Interviewer: A tryptophan stands out at this binding site, on a helix beside a run of loop and small residues. The target is the FAD assembly factor SdhE from Phyllobacteriaceae, a small protein that helps load the FAD cofactor into succinate dehydrogenase. The binder is a 91-residue minibinder. Here are the two starting sequences.
Target: MQDNRATPMDDTNRRKQLIYRANHRGIKEMDIILGGFAERHVMGLDAESLDRFEAIMAEADRDLLSWFTGELPLPGHIDGPLFEAILADTLAARG
Starting binder: PPLSPEERERRRRRRLRAIRRPMRRYIERSTREAAREGMNEEAVAAKLAVADEVAAEFRALFEEAGLEHVADLLIRIFRRVIRRRLRALLQ

Modelled complex:
């Protein structure tokens, strides 16, 4: 019986693509916030947290900035604990 | 000779870290202080007023480092993070 092991490589490729996308949104603010978090943490997130991070990544940059700065409240469909972790990480030293 | 694009970016990241690190340390220290003191609404307001004075000092550091274009973003995040941590300690 053949055992398919493509899932670990597919997962690794997904994580690498998320890191790339987080660093290539087209504005410096998102590279600092999302790019930094992704580089430091995405490879270590469990599957549920990774899905939640991808959902945050799907939001428009203008909406994300308004939530990160506190200009608008975080909408209910965004995971609060993960969003707070991204905010806190934004001030972390890189590397 | 002028710096390569890669070297300019590396120096920029280093300057950014030099300011972001003490911002994080301030939030950590202020939060520990607040946990020891206990927070009510008046105490939170007082600590946030001090944090606003500290934020002005960090803004000056961003400007001196040639990083003013990201200063507003990072200062707003600084204020938001410390506010949320202090308010989490309210009785």
């Amino acid at each position: 019986m053949q055992d398919n092991r493509a899932t670990p490589m597919d997962d690794t490729n997904r994580r690498k693509q998320l890191i790339y996308r987080a660093n290539h949104r087209g504005i410096k603010e998102m590279d600092i916030i999302l790019g930094g978090f992704a580089e430091r943490h995405v490879m270590g997130l469990d599957a549920e947290s990774l899905d939640r991070f991808e959902a945050i990544m799907a939001e428009a940059d203008r909406d994300l900035l308004s939530w990160f700065t506190g200009e608008l409240p975080l909408p209910g469909h965004i995971d609060g604990p993960l969003f707070e972790a991204i905010l806190a990480d934004t001030l972390a030293a890189r590397g | 000779p002028p710096l390569s694009p890669e070297e300019r970016e590396r120096r920029r990241r280093r300057r950014l870290r030099a300011i972001r690190r003490p911002m994080r340390r301030y939030i950590e220290r202020s939060t520990r202080e607040a946990a020891r003191e206990g927070m009510n609404e008046e105490a939170v307001a007082a600590k946030l007023a001090v944090a606003d004075e500290v934020a002005a000092e960090f803004r000056a550091l961003f400007e001196e480092a040639g990083l003013e274009h990201v200063a507003d973003l990072l200062i707003r995040i600084f204020r938001r993070v410390i506010r949320r941590r202090l308010r989490a300690l309210l009785q």
How does the starting design meet that tryptophan?

Designer: Through Arg80 on the binder's helix 3, whose side chain hydrogen-bonds to the backbone of the target's Trp67. Nearby, binder Leu73 and Ile77 touch nonpolar target residues such as Ile33, and binder Arg84 forms a salt bridge with target Glu84. Helix 1 reaches the target's C-terminal end, around Leu91 and Ala93, largely with arginines. All structures and binding outcomes discussed here are computed predictions; none has been measured.

Interviewer: Start with three edits together: Arg20 to His, Leu73 to Lys and Ile77 to His. Do they confer improved recognition of the target?

Designer: No, predicted recognition worsens, and the incumbent stays. Before the edits, Leu73 touches target Glu29 and Ile33, Ile77 touches Ile33, Leu87 and Thr90, and Arg20 hydrogen-bonds to the backbones of Thr90 and Ala92. The new contacts can't be read reliably. A likely factor is the placing of polar side chains against nonpolar residues, though the three edits can't be separated.

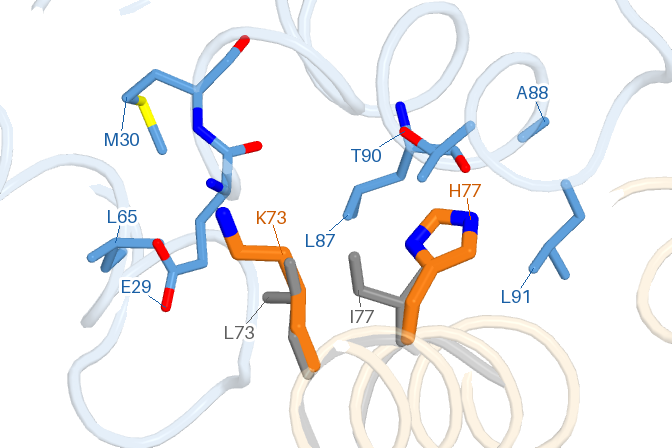
Ile77 to His and Leu73 to Lys, laid onto the earlier design's pose, with the old side chains gray, the new ones orange and target residues including Glu29, Leu87 and Leu91 blue. These views use one predicted model apiece and draw its polar contacts as dashes; the text follows the consensus of the predictions, so the two can differ.

Interviewer: What's the binding verdict on Ile77 to Tyr with Arg84 to His?

Designer: Unfavorable: weaker binding is predicted, so neither edit is kept. In the incumbent, Ile77 sits among target Ile33, Leu87 and Thr90, while Arg84 pairs with target Glu84. The modelled placement of the new side chains is too uncertain to interpret. Tyr is bulkier than Ile and may fit poorly there, but the loss could equally come from position 84.

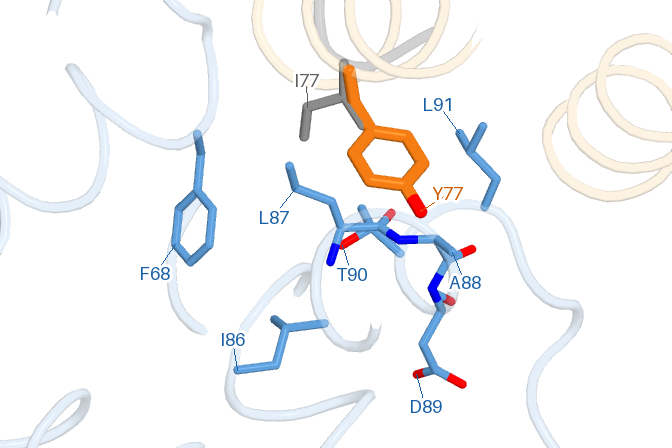
Ile77 to Tyr, laid onto the earlier design's pose, near target Leu87, Thr90 and Leu91.

Interviewer: Should Met23 to Leu, His69 to Tyr and Arg85 to Val be avoided?

Designer: Not necessarily; together they are predicted to be neutral, and the incumbent stands. Met23 touches target Leu91, and Leu is a similar nonpolar replacement. His69 has only slight contact with target Lys28, and Arg85 only slight contact with Ala88. With so little at stake at two of the three positions, a small effect is plausible, although the new contacts are unresolved.

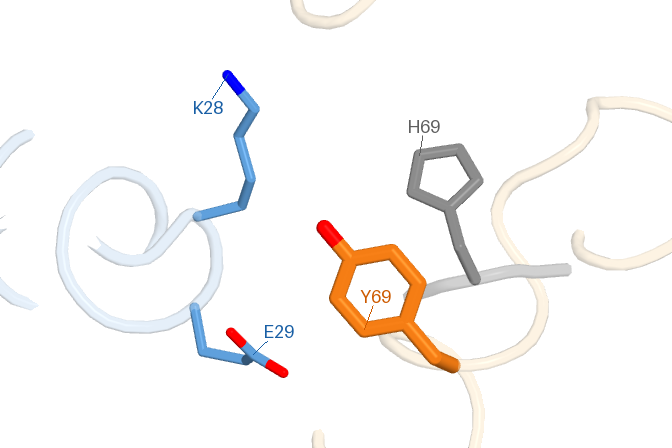
His69 to Tyr, beside target Lys28 and Glu29.

Interviewer: Do Arg76 to Thr and Arg80 to Tyr confer improved recognition of the target?

Designer: No, recognition is predicted to worsen, and both edits are dropped. Arg76 lies against target Thr69. Arg80 touches Leu87 and hydrogen-bonds to the backbone of Trp67. The model gives no dependable view of the replacements. Thr is much shorter than Arg and may lose reach, but this pair doesn't show which edit does the harm.

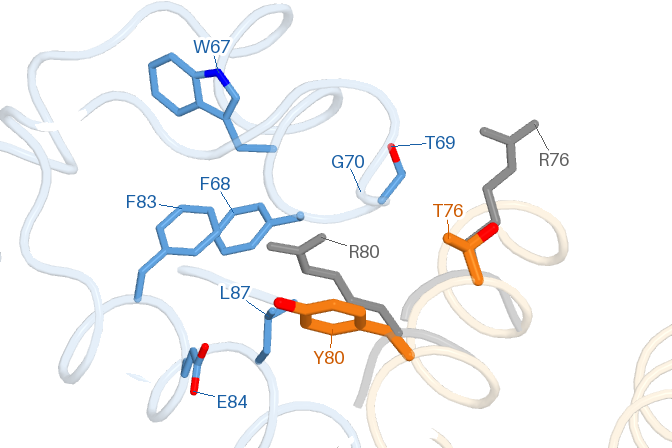
Arg80 to Tyr and Arg76 to Thr, near target Trp67, Thr69 and Leu87.

Interviewer: What's the binding verdict on Leu74 to Glu with Arg84 to Ser?

Designer: Unfavorable: weaker binding is predicted, and the incumbent remains. Leu74 makes light contact with target Ile32, Thr90 and Leu91, so Glu brings a charge to a partly nonpolar spot. Ser can't replace Arg84's salt bridge with target Glu84. Either change could plausibly cost binding; the new contacts are too uncertain to decide between them.

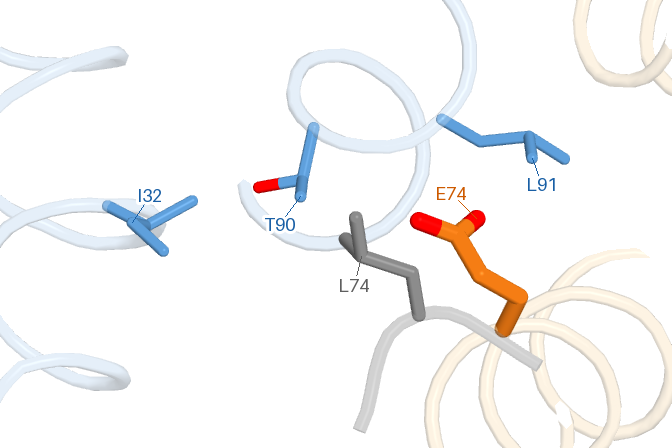
Leu74 to Glu, near target Ile32, Thr90 and Leu91.

Interviewer: Should Arg21 to Met, Arg24 to Ile and Arg84 to Glu be avoided?

Designer: Yes, as a set: predicted binding drops, and none is carried forward. Arg21 touches target Ala93, Arg24 touches Leu91, and Arg84 pairs with Glu84. Putting Glu at binder position 84 sets two negative charges near each other, which probably hurts. The two helix 1 edits may contribute too, and the model doesn't settle their new contacts.

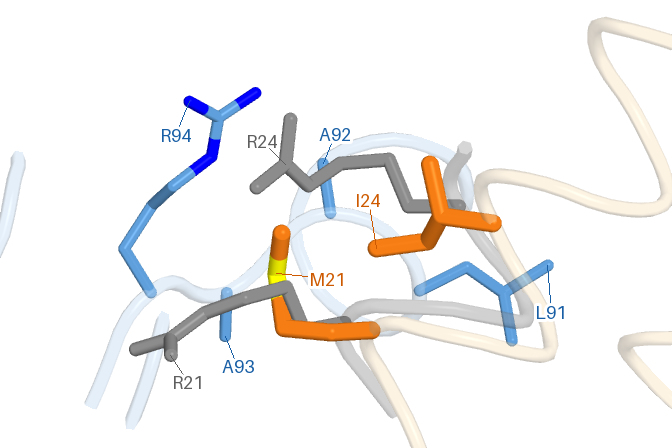
Arg24 to Ile and Arg21 to Met, near target Leu91, Ala92 and Ala93.

Interviewer: Do Arg17 to Asn and Arg20 to Lys confer improved recognition of the target?

Designer: Yes, predicted recognition improves by a large margin, and both edits enter the incumbent. Arg17 had only slight contact with target Ala93 and Arg94; Asn17 rests against Ala93 and hydrogen-bonds to the backbone of Arg94. Lys20 keeps the hydrogen bond to the Thr90 backbone and the contact with Leu91, but gives up the one to the Ala92 backbone. Less positive charge near the target's own arginines may help. The credit belongs to the pair.

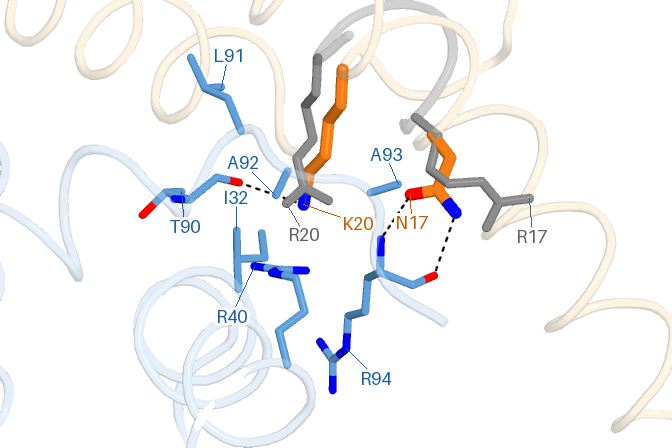
Arg20 to Lys and Arg17 to Asn, near target Arg40, Thr90, Ala93 and Arg94.

Interviewer: What's the binding verdict on Val81 to Leu, made on that new incumbent?

Designer: Favorable: much stronger binding is predicted, and Leu81 is carried forward. Val81 touches target Leu87 and Ala88; Leu81 keeps both and adds Glu84. This is a single edit, so the gain is its own. The likely reason is size: a larger nonpolar side chain covers more of this surface.

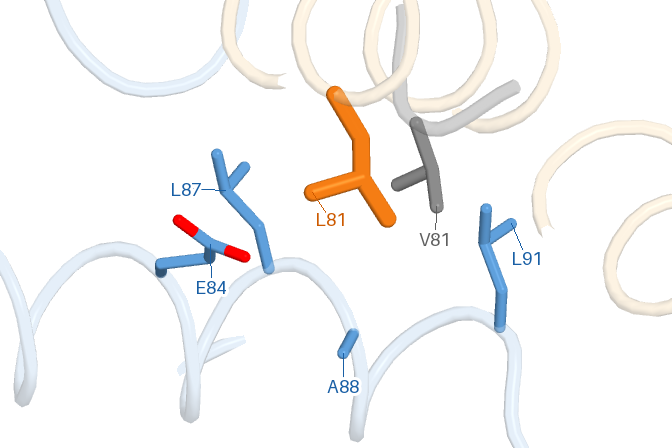
Val81 to Leu, against target Glu84, Leu87 and Ala88.

Interviewer: Should Arg80 to Ala be avoided?

Designer: Not necessarily; it's predicted to be neutral, so the incumbent keeps Arg80. That is surprising from the contacts. Arg80 touches target Phe68, Thr69, Gly70, Phe83 and Leu87 and hydrogen-bonds to the Trp67 backbone, whereas Ala80 retains only Thr69. The contacts alone don't explain why so much can go at so little predicted cost.

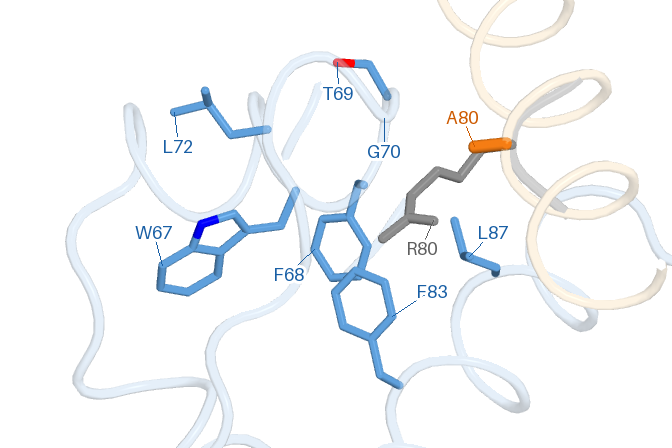
Arg80 to Ala, near target Trp67, Phe68, Phe83 and Leu87.

Interviewer: Do Asn17 to His, Leu73 to Val and Leu74 to Arg confer improved recognition of the target?

Designer: No, predicted recognition worsens sharply, and the incumbent is unchanged. The binder adopts a different pose. His17 has no steady contact, replacing Asn17's hold on target Ala93 and the Arg94 backbone. Val73 leaves Glu29 and Ile32 for Phe68 and Thr69. Arg74 gains a salt bridge with Glu71 and touches Leu65 and Thr69, but loses Leu91. The new salt bridge evidently doesn't make up for the rest; no single edit can be blamed.

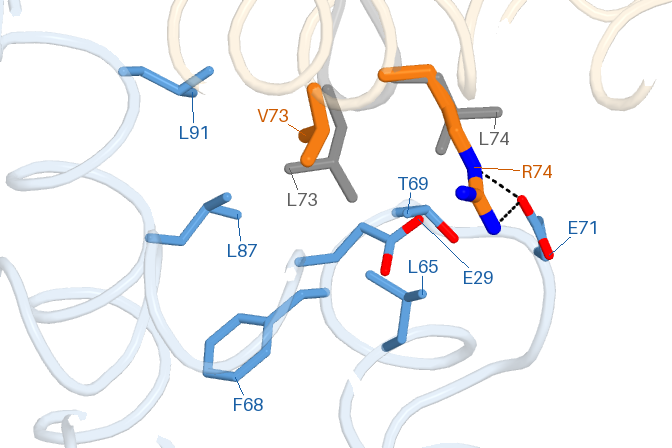
Leu73 to Val and Leu74 to Arg, with the old binder laid onto the new pose, near target Glu29, Phe68, Glu71 and Leu91.

Interviewer: What's the binding verdict on Asn17 to Ser with Arg85 to Phe?

Designer: Unfavorable: much weaker binding is predicted, and both edits are rejected. Ser17 hydrogen-bonds to the backbone of target Ala93 instead of Arg94 and no longer rests against Ala93. Arg85 has a salt bridge with target Glu84; Phe85 finds no steady contact. An uncharged ring can't replace that charge pairing, a probable part of the loss. Elsewhere, Leu74 also loses Leu91, so the two edits remain entangled.

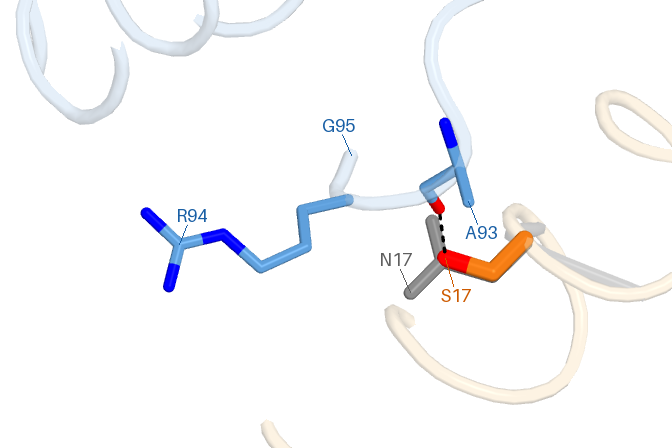
Asn17 to Ser, with the old binder laid onto the new pose, near target Ala93, Arg94 and Gly95.

Interviewer: Should Arg24 to Leu, Ile77 to Val and Arg80 to Leu be avoided?

Designer: No, together they are predicted to boost binding, and all three join the incumbent. Leu24 keeps target Leu91 but loses Ala92. Val77 keeps Leu87, Thr90 and Leu91 but loses Ile33. Leu80 gives up the hydrogen bond to the Trp67 backbone yet still touches Phe68, Gly70, Phe83 and Leu87. Nonpolar side chains probably suit these largely nonpolar neighbors, though the gain can't be divided among the edits.

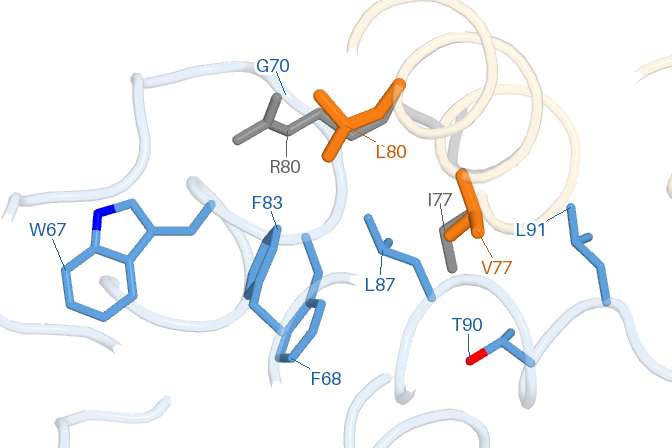
Arg80 to Leu and Ile77 to Val, near target Phe68, Phe83, Leu87 and Thr90.

Interviewer: Does Asn17 to Glu confer improved recognition of the target?

Designer: No; predicted recognition is essentially unaffected, and Asn17 stays in the incumbent. Glu17 keeps the contact with target Ala93 and the hydrogen bond to the Arg94 backbone, and also touches Arg94. Retaining those interactions may be why the change is tolerated. The added negative charge near Arg94 brings no clear predicted gain.

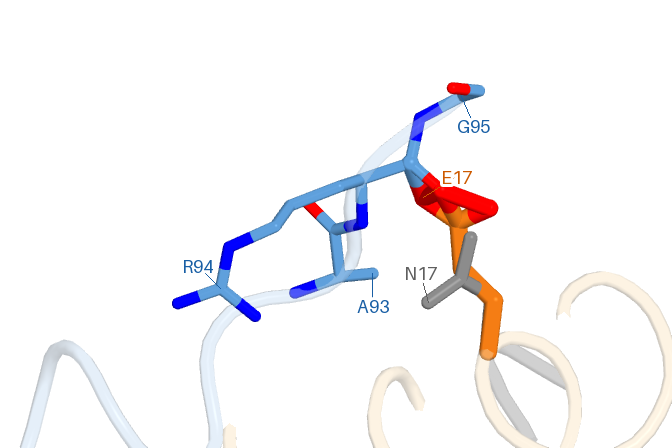
Asn17 to Glu, near target Ala93, Arg94 and Gly95.

Interviewer: What's the binding verdict on Lys20 to His, Leu73 to Met and Val77 to Lys?

Designer: Unfavorable: much weaker binding is predicted, so the incumbent holds. Lys20 hydrogen-bonds to the Thr90 backbone, Leu73 touches target Glu29, Ile32 and Ile33, and Val77 sits against Leu87, Thr90 and Leu91. Charged Lys at position 77 is a plausible culprit beside those leucines. The replacements' contacts are unreliable, however, and the edits come as a group.

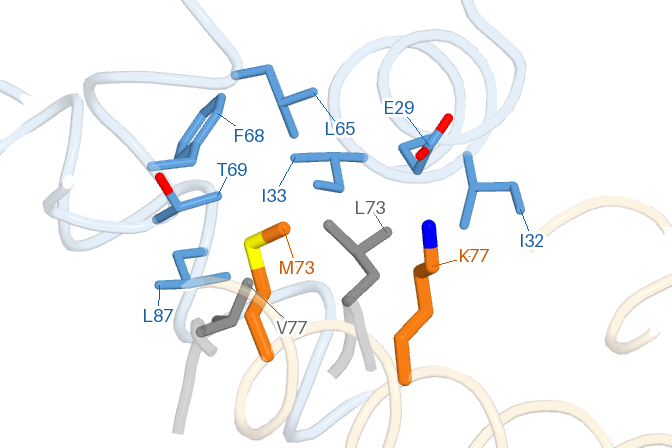
Leu73 to Met and Val77 to Lys, near target Glu29, Ile32, Ile33 and Leu87.

Interviewer: Should Arg13 to Glu be avoided?

Designer: Not necessarily; it's predicted to be neutral, and the incumbent keeps Arg13. Arg13 makes only slight contact with target Arg94 and Gly95, and Glu13 only slight contact with Arg94. Even a full charge reversal seems to matter little here, probably because the side chain contributes so little in either form.

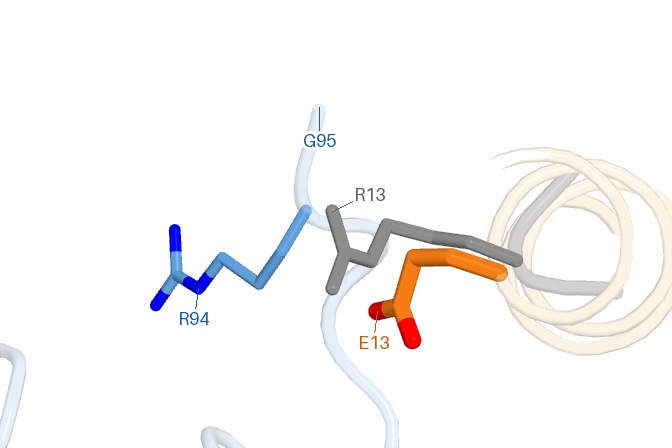
Arg13 to Glu, near target Arg94 and Gly95.

Interviewer: Does Leu73 to Phe confer improved recognition of the target?

Designer: No, predicted recognition worsens, and Leu73 remains. The contact list would suggest otherwise: Phe73 keeps target Glu29, Ile32 and Ile33 and adds Thr69, while Arg13 now touches Arg94. Contacts therefore don't explain the loss. Phe's greater bulk may fit less comfortably, but that is only an inference.

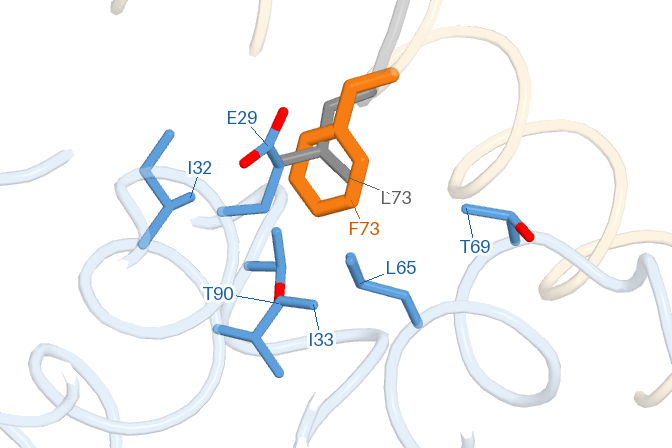
Leu73 to Phe, near target Glu29, Ile32, Ile33 and Thr69.

Interviewer: What's the binding verdict on Leu73 to Lys, this time alone?

Designer: Unfavorable: much weaker binding is predicted, and the incumbent stays. Lys73 keeps target Ile32 but loses Glu29 and Ile33. Asn17 also lets go of Ala93 and shifts its hydrogen bond from the Arg94 backbone to that of Gly95. The simplest inference is that a charged side chain suits the isoleucines poorly. Here the loss does belong to this one edit.

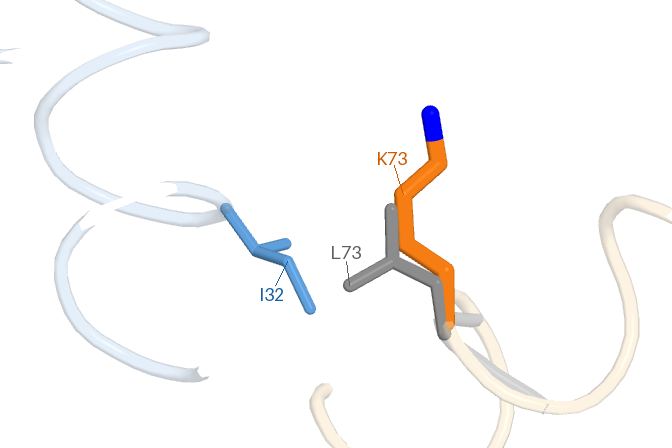
Leu73 to Lys, with the old binder laid onto the new pose, near target Ile32.

Interviewer: Should Leu24 to Tyr and Arg85 to Glu be avoided?

Designer: Yes, as a pair: predicted binding drops heavily, and neither is kept. The pose changes. Tyr24 trades target Leu91 for contact and a hydrogen bond with Glu29. Glu85 has no steady contact, whereas Arg85 has a salt bridge with target Glu84. Reversing that charge probably hurts, but the effect of Tyr24 can't be separated from it.

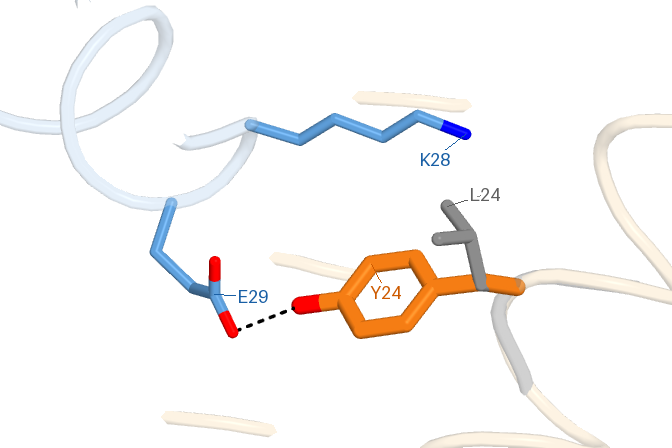
Leu24 to Tyr, with the old binder laid onto the new pose, near target Lys28 and Glu29.

Interviewer: Do Pro22 to Ala, Ala60 to Arg and Leu81 to Ala confer improved recognition of the target?

Designer: No, predicted recognition worsens, and the incumbent is retained. Positions 22 and 60 have no steady target contact before or after. Leu81 touches target Glu84, Leu87 and Ala88; the much smaller Ala81 only grazes Leu87 and Leu91. Lost nonpolar coverage at 81 is a reasonable explanation, but the other two edits could act indirectly. Arg85 also loses its salt bridge with Glu84.

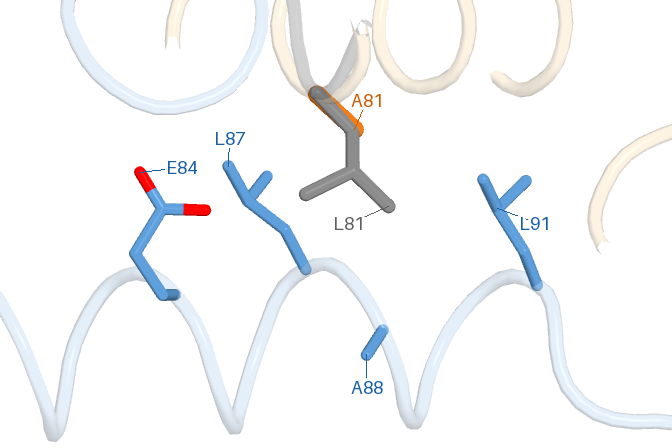
Leu81 to Ala, near target Glu84, Leu87, Ala88 and Leu91.

Interviewer: Which design finishes as the overall best?

Designer: The one carrying Asn17, Lys20, Leu24, Val77, Leu80 and Leu81. It's predicted to bind far better than the starting design, and its modelled interface is confident.
Final binder: PPLSPEERERRRRRRLNAIKRPMLRYIERSTREAAREGMNEEAVAAKLAVADEVAAEFRALFEEAGLEHVADLLIRVFRLLIRRRLRALLQ

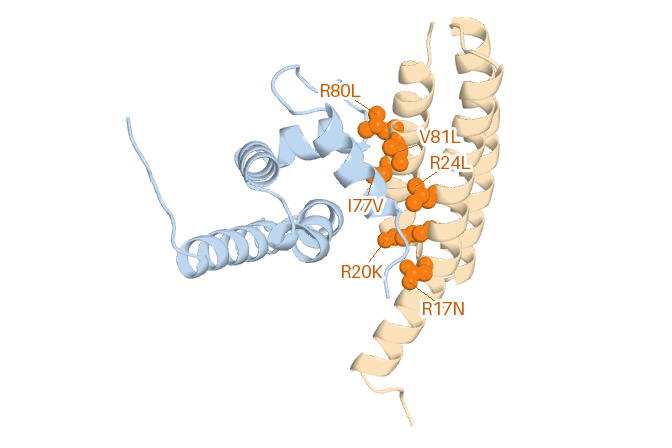
The whole final complex, with the target pale blue, the binder pale orange and the side chains that differ from the start shown as orange spheres.

Interviewer: So what does this target want from a binder?

Designer: The predictions favor a nonpolar stripe on helix 3, flanked by selected polar and charged contacts. Position 73 wants Leu, facing target Glu29, Ile32 and Ile33: Lys and Phe each lose predicted binding when tested alone. Position 81 also favors Leu, against Leu87 and Ala88; gaining it from Val is a clear single-edit improvement, and the set containing Ala does worse.

Position 77 appears to suit a modest nonpolar residue, Ile or Val; the sets with His, Tyr or Lys all fare worse. Position 80 is more forgiving: Arg and Ala come out alike, and Leu belongs to a winning set. Leu74 is best left nonpolar, since both sets that put a charge there lose.

On helix 1, Asn17 and Lys20 reach the backbones of target Arg94 and Thr90. Glu also works at 17, while the sets with His or Ser there fail. Leu24 sits in the best design, but its separate value is untested.

Near target Glu84, the predictions favor keeping Arg84 and Arg85. Every set replacing Arg84 loses, as do those putting Phe or Glu at 85, though a set with Val85 is neutral on the earlier starting design. The main things to avoid are charge at 73, a small side chain at 81 and negative charge facing Glu84. The last two warnings rest partly on combined edits, so they deserve less certainty. And a longer contact list isn't enough: Phe73 gains contacts and still loses predicted binding.